# A helical minibinder against an Imm40 family immunity protein

The binder covered a patch of beta strands and flanking loops on its target, an Imm40 family immunity protein from Gammaproteobacteria. This surface mixed hydrophobic side chains, charged groups and exposed backbone, and the 85-residue binder met it mainly with its third helix. All structures and effects on binding described here were computed rather than measured, so they are plausible guesses at best.

Target sequence: MNIPEELKGKEITLGHLHLSEIAWRKIDALKLVGHLQSKGDFILGGDVLKKEVDGYRPNYDSWYLNQEDGDATQSAERARNYINKYPEGDYAFVFVVA

Starting binder sequence: MSEKAKEILELLQEVIEKVKKGDLDVRDKLIEAEEKADEEVGLQIAFYIQDLPIYENNPGLAKQYEKQLEEAREKIREILEKRAQ

## Leucine in place of Gln44

The binder's Gln44, in the third helix, lay against the target's His18. Built from the starting design, the leucine mutant was predicted to bind neither more nor less strongly. Leucine touched the same histidine, suggesting that this contact did not need a polar amide. The change was not kept.

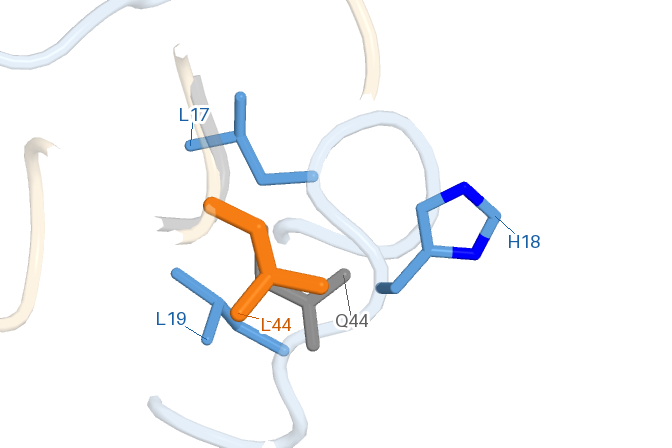
Leucine (orange) in place of the binder's Gln44 (gray), with target Leu17, His18 and Leu19 in blue. These views use one predicted model apiece and draw its polar contacts as dashes; a bond that most other predictions lack is treated as absent in the text.

## Phenylalanine in place of both Gln50 and Leu61

Gln50, in the binder's third helix, hydrogen-bonded to target Asp47 and the backbone of Val48, Asn59, Tyr60 and Asp61. Leu61, in the following loop, touched target Leu44. When modelled, the two phenylalanines appeared to impair binding and were dropped. Phe61 reached target Ala98, but Phe50 lost the glutamine's hydrogen bonds. An aromatic ring cannot replace that network, which probably mattered, although neither change was tested alone.

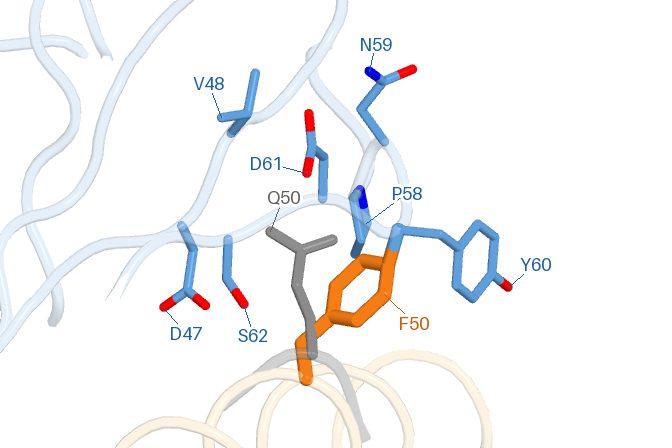
Phenylalanine in place of Gln50, with target Asp47, Val48 and Pro58 through Ser62.

## Leucine in place of Glu40, serine in place of Ile54

On the binder's third helix, Glu40 hydrogen-bonded to target His18, while Ile54 nestled among target Leu44, Gly45, Gly46, Tyr64 and Val96. With leucine and serine in their places, the mutant likely ranked far below the starting design and was discarded. It could not be placed reliably on the target, so its contacts were unknown. A small polar serine may have left the hydrophobic patch unfilled, but losing the glutamate could also have contributed.

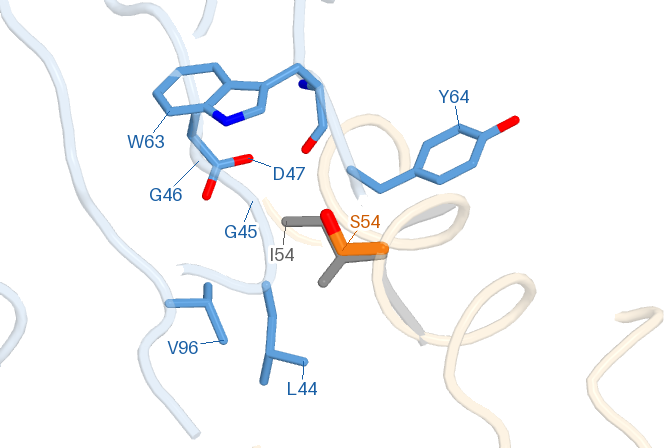
Serine in place of Ile54, laid onto the earlier design's pose, with target Leu44, Gly45, Gly46, Tyr64 and Val96.

## Lysine in place of Glu10, arginine in place of Asp51

Glu10, in the binder's first helix, had no lasting contact with the target. Asp51, in the third, sat close to the target's similarly charged Asp47. The mutant carrying lysine and arginine was predicted to be a far stronger binder and became the best design so far.

Arg51 formed salt bridges with target Glu21 and Asp47 and leaned against Val96, while Lys10 found no steady partner. Turning repulsion into attraction at position 51 was the likeliest explanation, though the two changes were not separated.

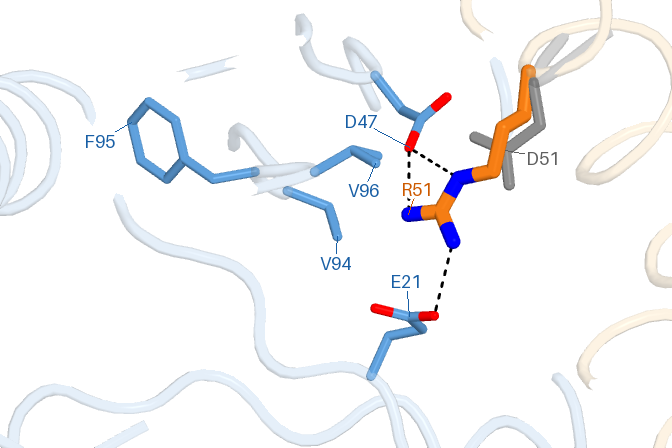
Arginine in place of Asp51, with target Glu21, Asp47 and Val96.

## Methionine in place of Ala46

Ala46, in the binder's third helix, touched target Pro58 and Tyr60. Methionine was modelled here and appeared to leave binding unaffected, so alanine stayed. The longer side chain met the same partners. Elsewhere, binder Lys75 gained a hydrogen bond and Glu34 lost one, perhaps an even trade.

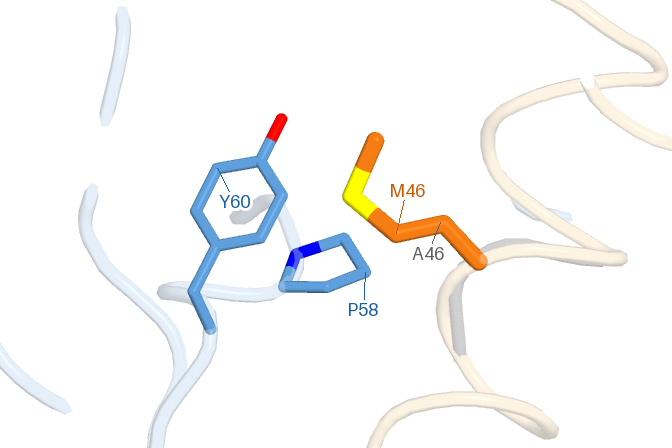
Methionine in place of Ala46, with target Pro58 and Tyr60.

## Tyrosine in place of Asn58

The binder's loop residue Asn58 touched target Leu44 and hydrogen-bonded to the backbone of Leu65 and Gln67. With tyrosine there, the binder likely ranked below the best design so far, and the change was dropped. The ring contacted target Phe42, Leu44 and Leu65, but the backbone bonds vanished, as did one from binder Asn57 to target Asn66. Added hydrophobic contact apparently could not replace a well-positioned amide.

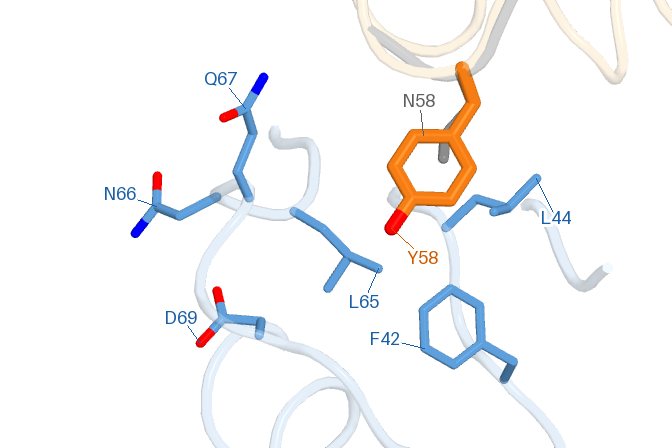
Tyrosine in place of Asn58, with target Phe42, Leu44, Leu65, Asn66 and Gln67.

## Valine in place of Tyr55, alanine in place of Leu61

Tyr55, in the binder's third helix, rested against target Val96, and Leu61 against target Leu44. The mutant with valine and alanine was predicted to bind about as well as the best design so far and was not adopted. Val55 had no persistent contact, and Ala61 only grazed target Leu44. Either the old contacts contributed little, or gains such as a hydrogen bond from binder Gln68 to target Glu21 compensated.

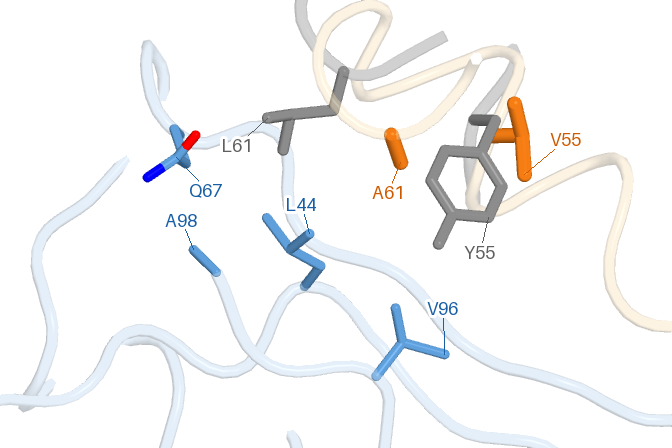
Valine in place of Tyr55 and alanine in place of Leu61, with target Leu44, Gln67, Val96 and Ala98.

## Leucine in place of Ala46, tyrosine in place of Arg51

The binder's Ala46 adjoined target Pro58 and Tyr60, while Arg51 bridged target Glu21 and Asp47. Modelled together, leucine and tyrosine appeared to impair binding greatly, and neither was kept. Leu46 retained the alanine's partners. Tyr51 hydrogen-bonded to target Glu21 but, being neutral, formed no salt bridge. The lost charge was the probable cause, although the bulkier leucine may have shared the blame.

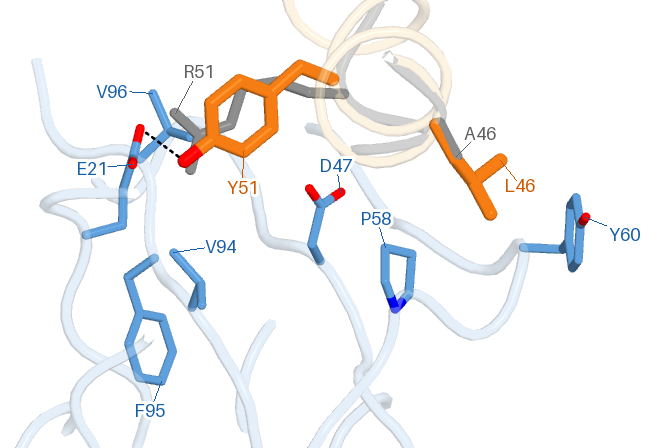
Leucine in place of Ala46 and tyrosine in place of Arg51, with target Glu21, Asp47, Pro58 and Tyr60.

## Histidine in place of Glu34

From the binder's second helix, Glu34 hydrogen-bonded to target Tyr60. With histidine, the binder likely ranked alongside the best design so far, which stayed unchanged. His34 made no lasting contact, so the original bond seemed dispensable, as hydrogen bonds often are where water can substitute.

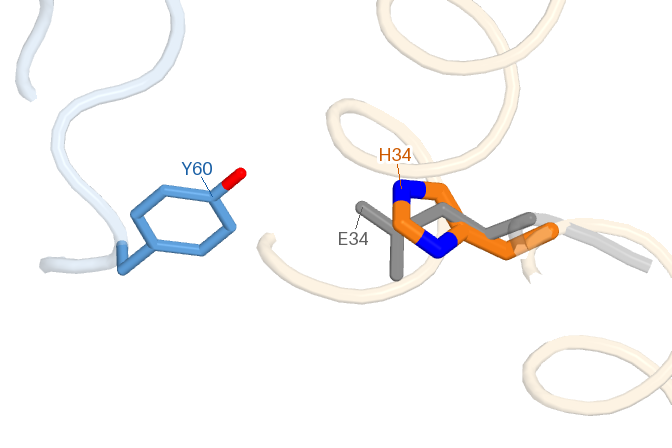
Histidine in place of Glu34, with target Tyr60.

## Lysine in place of Arg51, methionine in place of Gln64

The binder's Arg51 paired with target Glu21 and Asp47, while Gln64, in its fourth helix, only brushed target Leu44 and Val96 through Ala98. The mutant with lysine and methionine was computed to be a far weaker binder and was discarded. Met64 remained marginal, and Lys51 bridged to target Asp47 but lost Glu21 and Val96. Positive charge alone may have been insufficient, since arginine's broad guanidinium group spans neighboring acids more readily. An effect of the methionine could not be excluded.

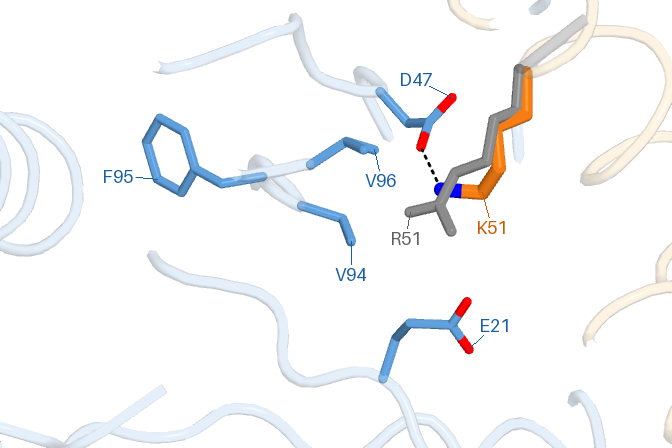
Lysine in place of Arg51, with target Glu21, Asp47 and Val96.

## Glutamate in place of Leu61

In the binder's loop, Leu61 lay against target Leu44. Glutamate, modelled at this position, appeared to enhance binding, and the mutant became the best design so far. Glu61 still touched target Leu44, reached Ala98 and hydrogen-bonded to Gln67. Binder Gln64 also gained a bond to the backbone of target Val97. The glutamate's methylene groups probably preserved the nonpolar contact while its tip added a polar one.

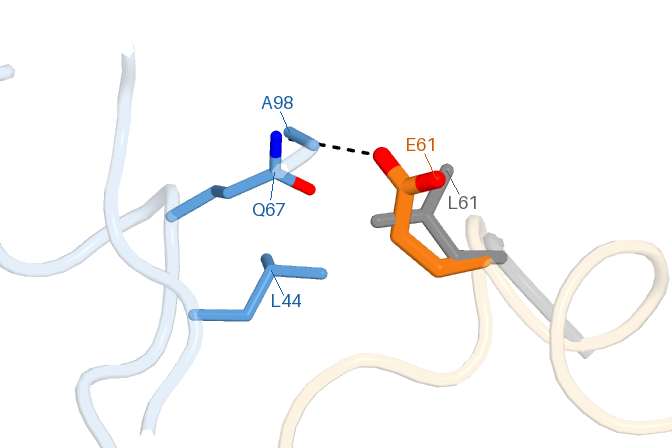
Glutamate in place of Leu61, with target Leu44, Gln67 and Ala98.

## Valine in place of Ile54

The binder's Ile54 covered target Leu44, Gly45, Gly46, Tyr64 and Val96. With valine, the binder likely ranked level with the best design so far, and isoleucine stayed. Valine no longer reached the glycines but kept the larger partners, which apparently sufficed.

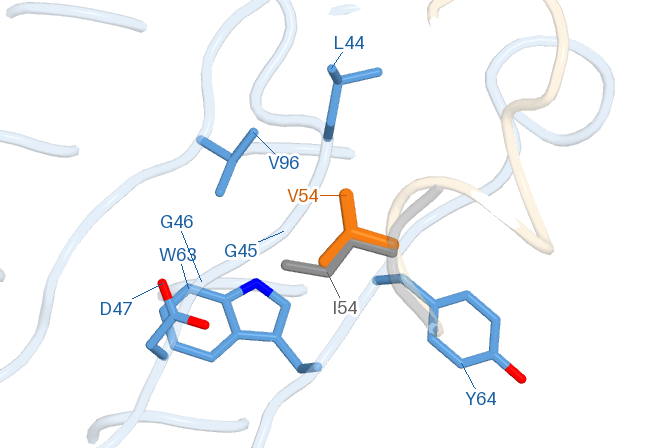
Valine in place of Ile54, with target Leu44, Gly45, Gly46, Tyr64 and Val96.

## Glutamate in place of Tyr55

The binder's Tyr55 touched target Val96. The glutamate mutant was predicted to bind far more weakly and was set aside. No dependable bound arrangement emerged, so contacts could not explain the result. Because valine had been tolerated here in a double mutant, losing the ring seemed a less likely cause than putting negative charge beside a hydrophobic patch with acids nearby.

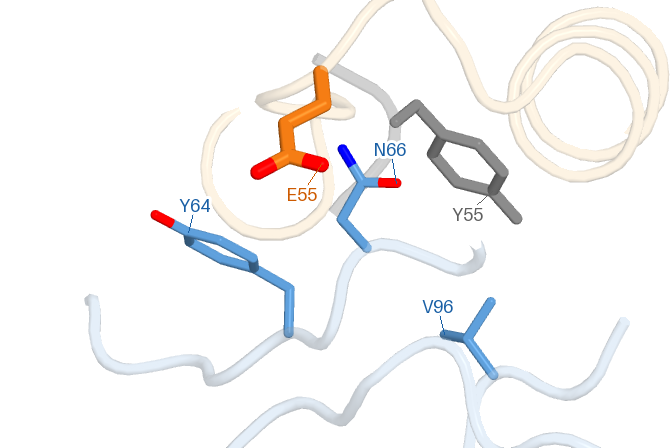
Glutamate in place of Tyr55, laid onto the earlier design's pose, with target Tyr64, Asn66 and Val96.

## Asparagine in place of both Arg51 and Ile79

The binder's Arg51 engaged target Glu21 and Asp47, and Ile79, in its fourth helix, met target His18. In the model, the two asparagines appeared to weaken binding and were not retained. Asn51 hydrogen-bonded to target Asp47 but offered no salt bridges, and Asn79 scarcely reached the histidine. Either loss could have contributed.

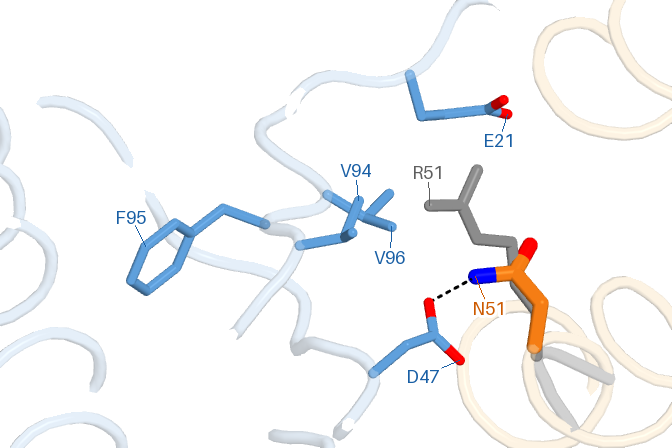
Asparagine in place of Arg51, with target Glu21, Asp47 and Val96.

## Leucine in place of Gln44, revisited

In the best design so far, Gln44 contacted target Leu17 and His18. With leucine, the binder again likely ranked alongside its parent, and glutamine stayed. The new side chain kept target His18 and exchanged Leu17 for Leu19, apparently a swap of similar contacts.

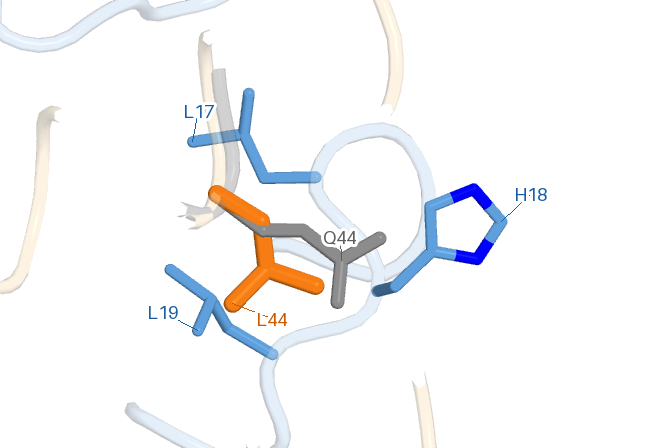
Leucine in place of Gln44, with target Leu17, His18 and Leu19.

## Tyrosine in place of Gln44, leucine in place of Ile54

The binder's Gln44 bordered target Leu17 and His18, and Ile54 occupied the patch around target Gly45 and Gly46. The mutant with tyrosine and leucine was predicted to be the weaker binder and was dropped. Tyr44 hydrogen-bonded to the backbone of target His18, but Leu54 lost target Gly46. Binder Tyr55 and Glu61 also parted from target Val96 and Ala98, respectively. Since valine had lost that glycine harmlessly, leucine's different branching may have unsettled its neighbors, though the tyrosine could also have been responsible.

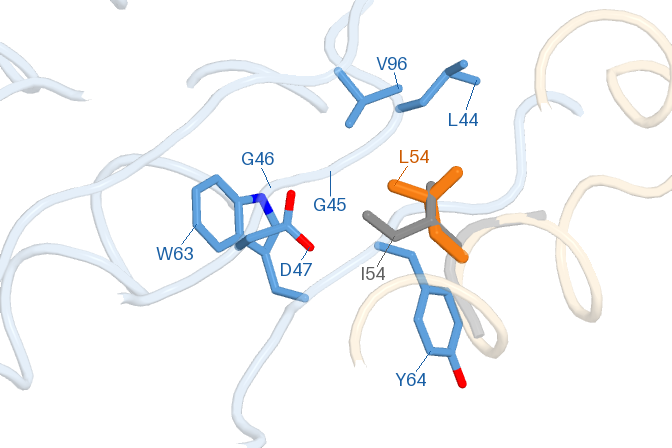
Leucine in place of Ile54, with target Leu44, Gly45, Gly46, Tyr64 and Val96.

## The final design

The overall best carried lysine in place of Glu10, arginine in place of Asp51 and glutamate in place of Leu61. It was predicted to bind far better than the starting design, through a confidently modelled interface.

Final binder sequence: MSEKAKEILKLLQEVIEKVKKGDLDVRDKLIEAEEKADEEVGLQIAFYIQRLPIYENNPGEAKQYEKQLEEAREKIREILEKRAQ

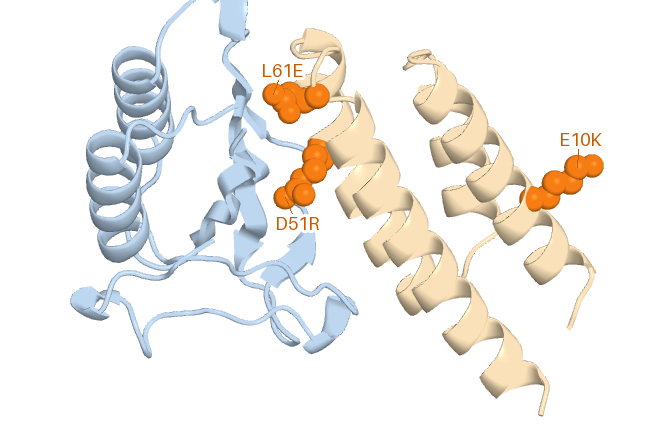
The whole final complex, with the target pale blue, the binder pale orange and side chains that differ from the start as orange spheres.

## What this target wants from a binder

The predictions favored an interface carried by the binder's third helix and following loop. They pointed to arginine at position 51, spanning target Glu21 and Asp47, and to a beta-branched hydrophobic residue, isoleucine or valine, at 54. The amides of binder Gln50 and Asn58 suited the target's exposed backbone, and glutamate at 61 suited target Gln67. Binder Phe47 also made broad contact but was never varied, while positions 34, 44 and 46 tolerated the single changes tried.

The predictions argued against glutamate at binder position 55 and tyrosine at 58. Less certainly, because the evidence came from paired changes, they also disfavored phenylalanine at 50, serine or leucine at 54, and aspartate, asparagine, tyrosine or even lysine at 51.